User: The target is a cytochrome c domain-containing protein from Campylobacterales: MMRFLLTCNVFLFLSFTPLLSEDFISKMEYAKMLYSNPRGIGCNKCHGEKAEGAIISKYISRGKEVTLSAPAITSVSKERFSQALTSQHKVMPTYFLTWQEIDSLYYYVSSEVKK

The starting antibody Fv is: VH: EVQLQESGPSLVKPSQTLSLTCSVTGDSVTGNYWSWIRKFPGNKLEYMGYIQYGRPNYYHPSLKSRISITRDTSKNQYYLQLNSVTTEDTATYYCARDGLDYWGQGTSVTVSS VL: DIVLTQSPATLSVTPGDSVSLSCRASQSVGPFLHWYQQKSHESPRLLIKYAKRLLSGIPSRFSGSGSGTDFTLSINSVETEDFGMYFCQQSYSNYLTFGGGTKLEIK

In silico complex, binder last:
Amino acid sequence: MMRFLLTCNVFLFLSFTPLLSEDFISKMEYAKMLYSNPRGIGCNKCHGEKAEGAIISKYISRGKEVTLSAPAITSVSKERFSQALTSQHKVMPTYFLTWQEIDSLYYYVSSEVKK
Amino acid sequence: EVQLQESGPSLVKPSQTLSLTCSVTGDSVTGNYWSWIRKFPGNKLEYMGYIQYGRPNYYHPSLKSRISITRDTSKNQYYLQLNSVTTEDTATYYCARDGLDYWGQGTSVTVSS
Amino acid sequence: DIVLTQSPATLSVTPGDSVSLSCRASQSVGPFLHWYQQKSHESPRLLIKYAKRLLSGIPSRFSGSGSGTDFTLSINSVETEDFGMYFCQQSYSNYLTFGGGTKLEIK
Repeated sequence: MMRFLLTCNVFLFLSFTPLLSEDFISKMEYAKMLYSNPRGIGCNKCHGEKAEGAIISKYISRGKEVTLSAPAITSVSKERFSQALTSQHKVMPTYFLTWQEIDSLYYYVSSEVKK
Repeated sequence: EVQLQESGPSLVKPSQTLSLTCSVTGDSVTGNYWSWIRKFPGNKLEYMGYIQYGRPNYYHPSLKSRISITRDTSKNQYYLQLNSVTTEDTATYYCARDGLDYWGQGTSVTVSS
Repeated sequence: DIVLTQSPATLSVTPGDSVSLSCRASQSVGPFLHWYQQKSHESPRLLIKYAKRLLSGIPSRFSGSGSGTDFTLSINSVETEDFGMYFCQQSYSNYLTFGGGTKLEIK
């Protein structure tokens, strides 16, 4: 009886210890948070909540309607994804992301939609 | 243009808490992540950590038990708090913006009796 | 932790010389390696990001090369304003680290 009670209390105590750790969040939860807040304009604001692509704006140039769009990014290779985030662009903001952050972003966008 | 300026005490006694302020103009402390870096005598640079809105802060593992980085968006400032300082915490402290493209001038802090 | 080893510790040159500064990473960091200059009594200044991308406003005599573990900062025809400390920094891991620095000084 004493041995059983001690075992239950010790296991229950140890089971709750991981819940107090501020370091643990799931890979997907972290990736989604980073997608929405990569230290500036969220990727979702242009590429959509599920990285499906979206129209950013429409405007008139030389009397003609022009549509500015952000592409779907769910099917790009990791190499092209990383290269795009480390390159300078006219429309897409420049971010100073670590490789670990880029890897997490890729995990999110590649997991939302399989081809 | 973006400008950062550190402020705080230049002398702190051992075992006390070091508290520094970074005042930011030309950008919002909400829109980026904001870093503290220190330079020891002998020119060694150490990345101390950053604050990011909407995410847990990141801290250097050796400092994690005694460092805190916070912000006040209404004042457009962010802060370093380093507890239980020793003479080994004597350094020039810099605040810097994400990507480390804008740095403050640095503030020299000496820890001694 | 990713250790960045810079060599040489000190490099003495005459203005007009061309120089190369080395940074070696303890593990592959891909292109996630950046270079800073710090002159006396100044804050560090970012020169090159992602191994070889020169920032706007940095003189074209500066260039970067390398990937993985071995990186080089080159200064073609050193000018008097270039003397000071040079640091590499990696952003492969979220735990950012700096190299120990190379002092570029006048001979």

What is the site like?

Reply: Numbering runs sequentially along each chain. The light chain sits against target T86, F96, T98, W99, Q100 and I102, a mix of hydrophobic and polar residues. The heavy chain reaches target D23, M33 and R39. Every structure, gain, loss and neutral result here is a computational estimate, not a measurement.

User: The first round pairs heavy-chain L100G with light-chain N94Y. The leucine has no stable contact, while the asparagine hydrogen-bonds to target T98 and Q100. Do these mutations make a weaker binder?

Reply: Not weaker; predicted stronger, in fact, and both enter the baseline. The glycine grazes target F96 and the tyrosine rests against Q100. The pose shifts: heavy-chain Y33 moves from target R39 to T98 and E101, heavy-chain G54 pairs backbones with target I25, and light-chain Y92 loses its backbone pairing with target Q100. This reseating may explain the gain, though neither mutation is isolated.

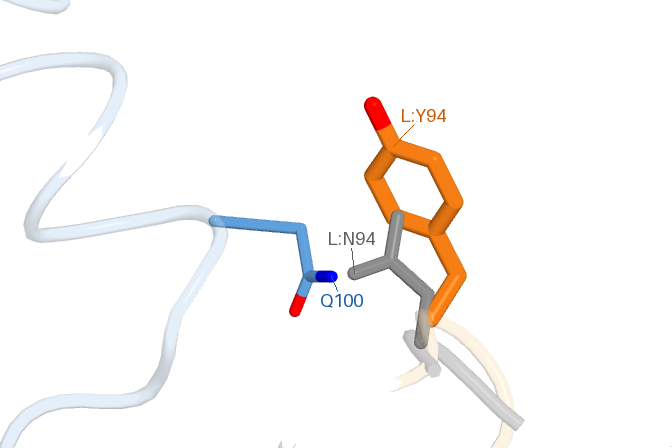
Light-chain N94Y beside target Q100, with the old binder overlaid on the new pose (old side chain gray, new orange, target blue). The close-ups each come from a single predicted structure, whose polar contacts are dashed; the discussion ignores those that don't recur across predictions.

User: Heavy-chain D98 forms a salt bridge with target R39. Light-chain Y92 touches target W99, and its backbone bonds to Q100. Assess whether D98S with Y92D damages binding.

Reply: It doesn't; predicted binding is stable, and the baseline stays. The salt bridge and W99 contact go, but the serine still touches target R39, and light-chain K49 gains a hydrogen bond to target T94, perhaps compensating.

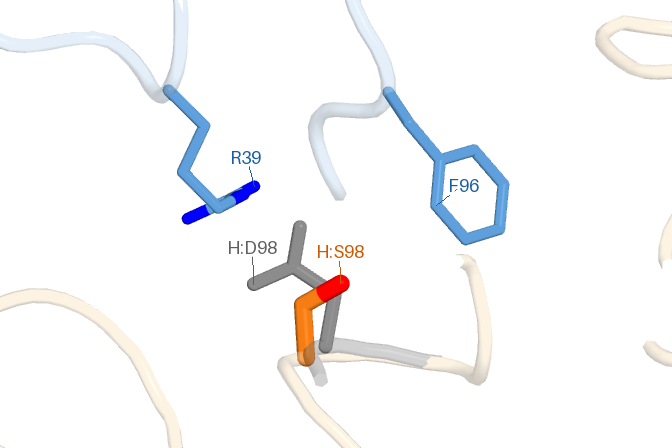
Heavy-chain D98S with target R39 and F96.

User: Heavy-chain D101 lies against target F96. Does D101E sacrifice binding strength?

Reply: No, computed strength improves, and the mutation is kept. Glutamate retains that contact, and light-chain Y50 now meets target F96 too. A longer side chain of the same charge may let the neighbours settle better around the ring.

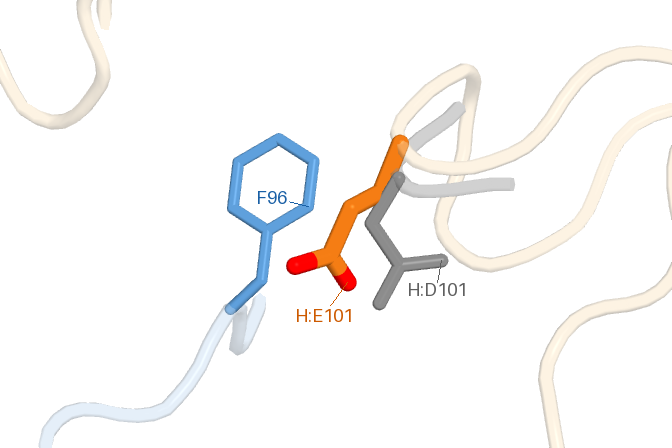
Heavy-chain D101E with target F96.

User: Heavy-chain Y53 touches target I25 and M33. Light-chain K49 touches target F96 and bonds to the Y95 backbone. Is Y53I with K49R likely to hurt the interaction?

Reply: Yes, it is predicted to hurt badly, so both are dropped. Arginine keeps the lysine's contacts and adds target T94, while isoleucine loses target I25. Lost aromatic coverage or crowding by arginine could be responsible.

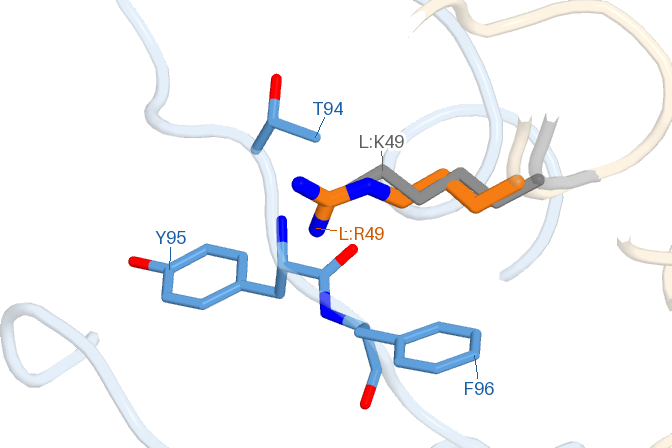
Light-chain K49R with target T94, Y95 and F96.

User: Light-chain F32 nestles among target T86, T98, W99 and I102. Rate F32L: helps, hurts, or neutral?

Reply: Hurts severely, by prediction, so phenylalanine stays. No reliable bound arrangement emerges. Leucine is also hydrophobic, but probably cannot replace a broad, flat ring here.

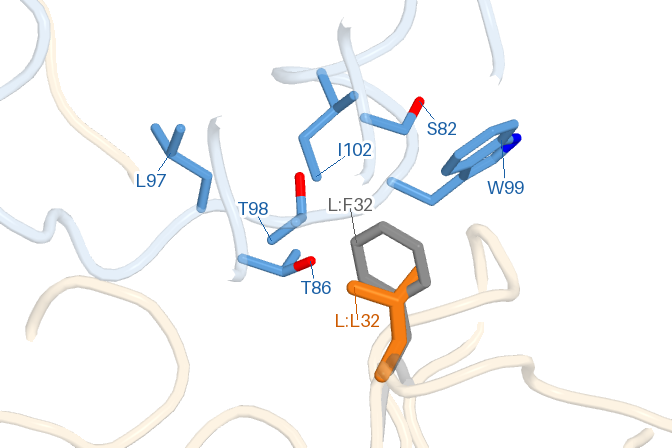
Light-chain F32L with target T86, T98, W99 and I102.

User: Light-chain Y92 leans on target W99, with its backbone bonded to Q100. Does the Y92I variant still hold on as well?

Reply: No, it is expected to hold on less well and is set aside. Both contacts persist, and heavy-chain N32 gains one with target Y30, so the contacts don't explain the loss.

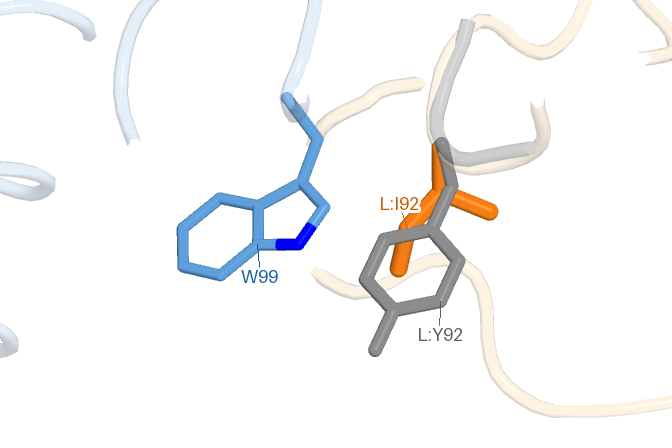
Light-chain Y92I with target W99.

User: Light-chain R53 bonds to the target T86 backbone and touches S87 and Q88. Light-chain Y92 still meets target W99 and Q100. Does R53Q with Y92R make a weaker binder?

Reply: Not weaker; modelled as stronger, and both join the baseline. Glutamine gives up only target S87, the new arginine keeps the tyrosine's contacts, and light-chain K49 gains a hydrogen bond to target T94. That bond also appeared in the neutral second round, so it is an incomplete explanation, and neither mutation can take sole credit.

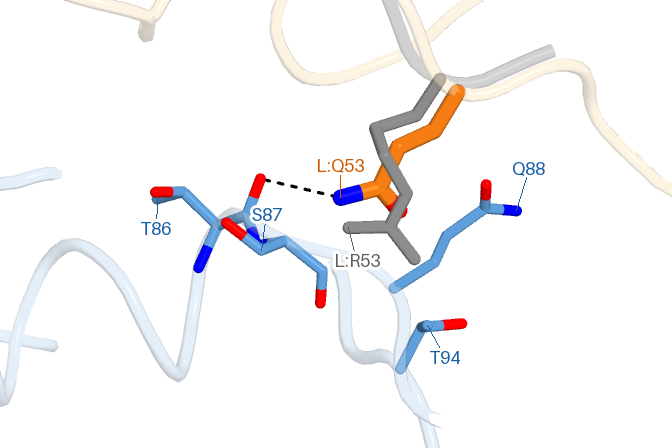
Light-chain R53Q with target T86, S87, Q88 and T94.

User: Heavy-chain R55 bonds to the target I25 backbone and rests on Y30. Assess whether R55V damages binding.

Reply: It doesn't; computed binding is stable, and the baseline is unchanged. Valine loses the bond but keeps the Y30 contact. Heavy-chain N32 and Q52 gain contacts with target R39 and Y30, respectively. Packing may matter more than charge here.

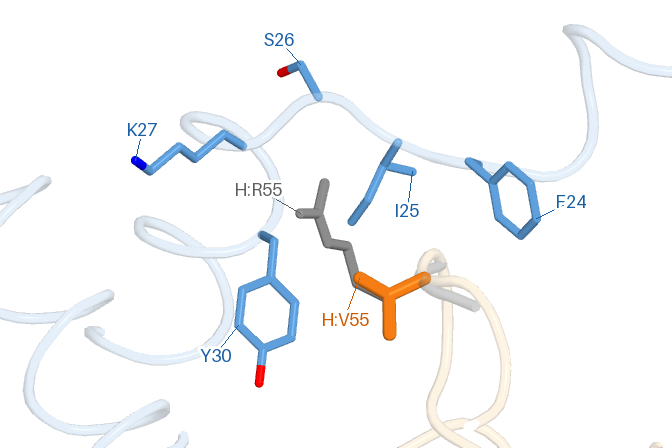
Heavy-chain R55V with target F24, I25 and Y30.

User: Light-chain H34 touches target F96, and light-chain R92 meets target W99 and Q100. Does H34Y with R92W sacrifice strength?

Reply: Yes, predicted strength is sacrificed, and neither is kept. Tryptophan preserves the arginine's contacts, but tyrosine only brushes target F96 and L97. The loss comes despite heavy-chain R97 no longer sitting near the like-charged target R39. Either larger ring might fit poorly.

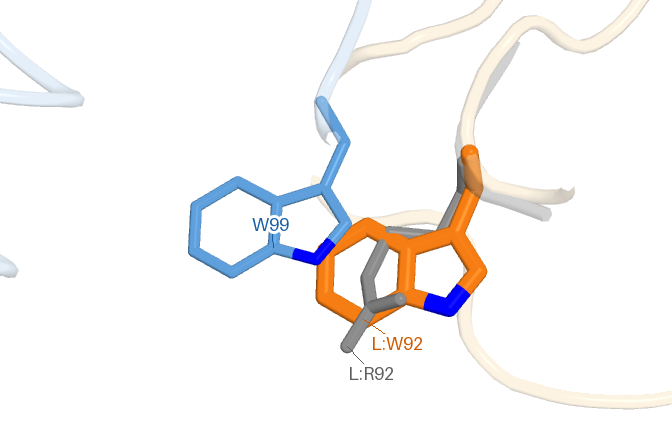
Light-chain R92W with target W99.

User: Light-chain Y50 lies against target T86 and F96 and bonds to the L97 backbone. Is Y50S likely to hurt the interaction?

Reply: Yes, the predicted harm is large, so tyrosine stays. The variant cannot be placed with confidence. Serine keeps a hydroxyl, but presumably lacks the reach and surface to bridge those residues.

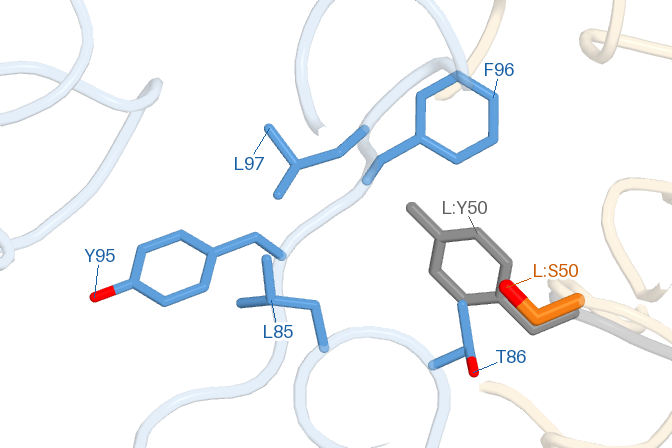
Light-chain Y50S with target T86, F96 and L97.

User: Light-chain S91 touches target T98 and pairs backbones with W99. The backbone of light-chain S93 bonds to target Q100. Rate S91D with S93E: helps, hurts, or neutral?

Reply: Hurts, in the prediction, so both serines remain. Aspartate keeps the contacts, but glutamate loses the bond and scarcely reaches target Q100. That loss, or the cost of partly burying negative charge, may be the cause.

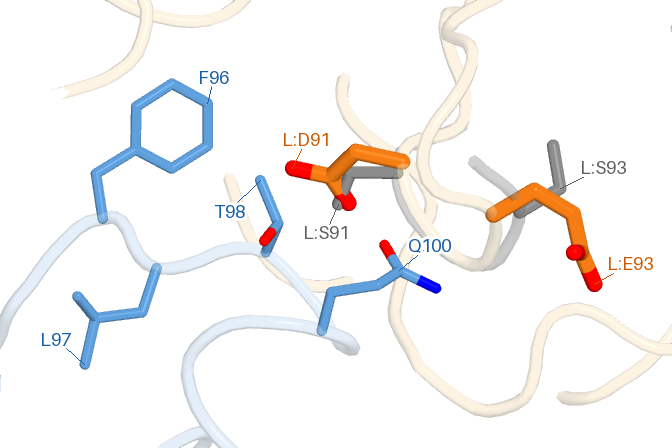
Light-chain S91D and S93E with target F96, L97, T98 and Q100.

User: Heavy-chain G54 pairs backbones with target I25, and light-chain Y50 engages target T86, F96 and L97. Does G54Y with Y50H hold on as well as before?

Reply: No, its modelled hold is weaker, and the baseline stands. Both positions keep their bonds and add packing, tyrosine on target I25 and histidine on target L97. Among other shifts, light-chain K49 loses its bond to target Y95 and light-chain Q53 leaves target Q88, which may outweigh the gains.

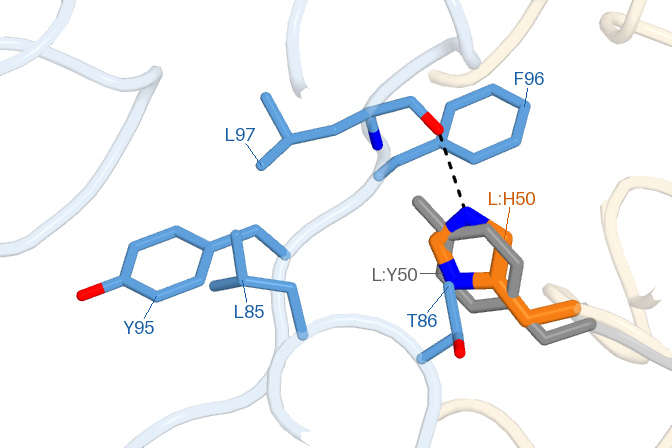
Light-chain Y50H with target T86, Y95, F96 and L97.

User: Heavy-chain N32 touches and hydrogen-bonds to target Y30, and light-chain Y94 rests on target Q100. Does N32M with Y94Q make a weaker binder?

Reply: Yes, a weaker binder is predicted, so neither carries forward. Methionine trades target Y30 for R39, while glutamine still touches target Q100. The missing hydrogen bond is a plausible cause, though losing the tyrosine ring could contribute.

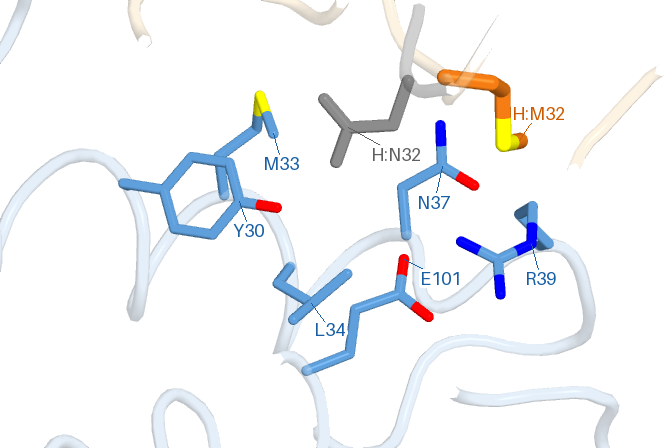
Heavy-chain N32M with target Y30, M33 and R39.

User: Heavy-chain R55 still meets target Y30 and the I25 backbone. Assess whether R55G damages binding.

Reply: It does; computed binding suffers, and arginine stays. Glycine merely grazes target F24, heavy-chain P56 loses that same residue, and light-chain R92 loses its bond to target Q100. Since valine is tolerated, a side chain may be needed to cover target Y30 or steady the loop.

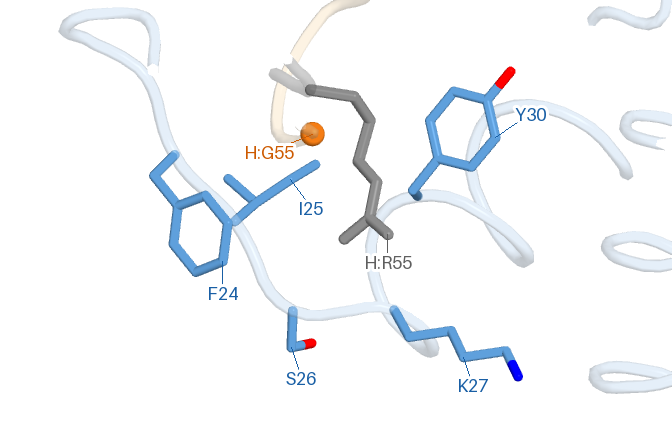
Heavy-chain R55G with target F24, I25 and Y30.

User: Heavy-chain Y33 sits against target T98 and E101, and light-chain S91 meets target T98 and W99. Does Y33S with S91E sacrifice strength?

Reply: Yes, a great deal of predicted strength is lost, and both are discarded. There is no trustworthy pose to inspect. Removing the ring could leave a gap, or glutamate could force bulk and charge into a tight spot.

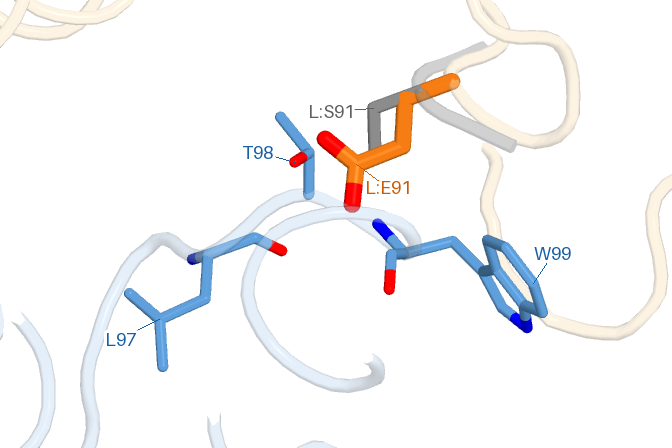
Light-chain S91E, overlaid on the baseline pose, with target L97, T98 and W99.

User: Heavy-chain Y33 touches target T98 and E101, and heavy-chain D98 has its salt bridge to target R39. Does Y33S with D98G still hold on as well?

Reply: Yes, about as well by prediction, leaving the baseline unchanged. Both new residues make only glancing contact, but heavy-chain E101 takes over the salt bridge to target R39, possibly compensating. This points toward light-chain S91E as the previous round's problem, without isolating it.

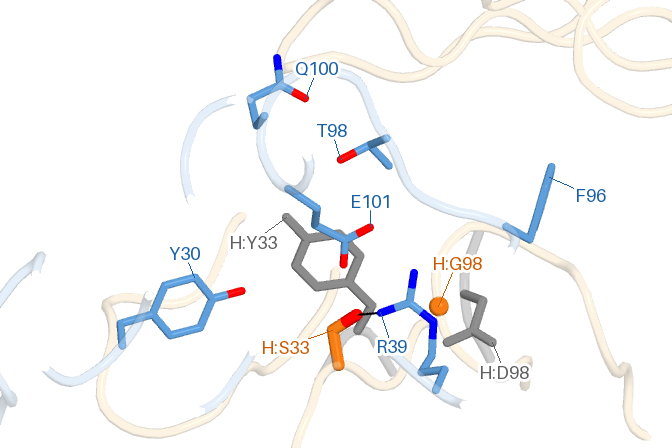
Heavy-chain Y33S and D98G with target R39, T98 and E101.

User: Which design comes out best overall?

Reply: The baseline from round seven, predicted to bind far better than the start. It carries heavy-chain L100G and D101E with light-chain R53Q, Y92R and N94Y, and its interface is modelled with confidence.

Its sequence is: VH: EVQLQESGPSLVKPSQTLSLTCSVTGDSVTGNYWSWIRKFPGNKLEYMGYIQYGRPNYYHPSLKSRISITRDTSKNQYYLQLNSVTTEDTATYYCARDGGEYWGQGTSVTVSS VL: DIVLTQSPATLSVTPGDSVSLSCRASQSVGPFLHWYQQKSHESPRLLIKYAKQLLSGIPSRFSGSGSGTDFTLSINSVETEDFGMYFCQQSRSYYLTFGGGTKLEIK

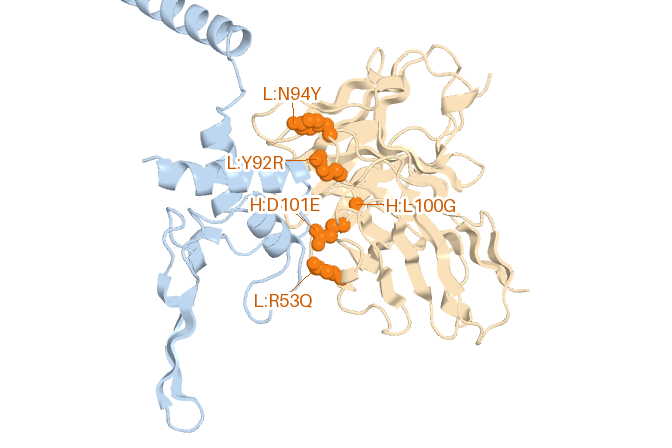
The final complex, with the target pale blue, the binder pale orange and side chains that differ from the start as orange spheres.

User: What does this target want from a binder?

Reply: The predictions most clearly favor aromatic rings at light-chain F32 and Y50, covering target T86 and the stretch from F96 to I102. Around target F96, they prefer glutamate to aspartate at heavy-chain 101. Heavy-chain 55 appears to need a side chain against target Y30, though not a charged one.

Paired mutations give less certain support for small, neutral serines at light-chain 91 and 93, a hydrogen-bonding heavy-chain N32, an aromatic heavy-chain Y53, and keeping light-chain H34 and K49. Heavy-chain G100 with light-chain Y94 is favored as a pair, as is light-chain Q53 with R92. The heavy-chain D98 salt bridge looks replaceable.

The predictions argue against shrinking light-chain F32 or Y50, glycine at heavy-chain 55, isoleucine at light-chain 92 and, more tentatively, acidic residues at light-chain 91.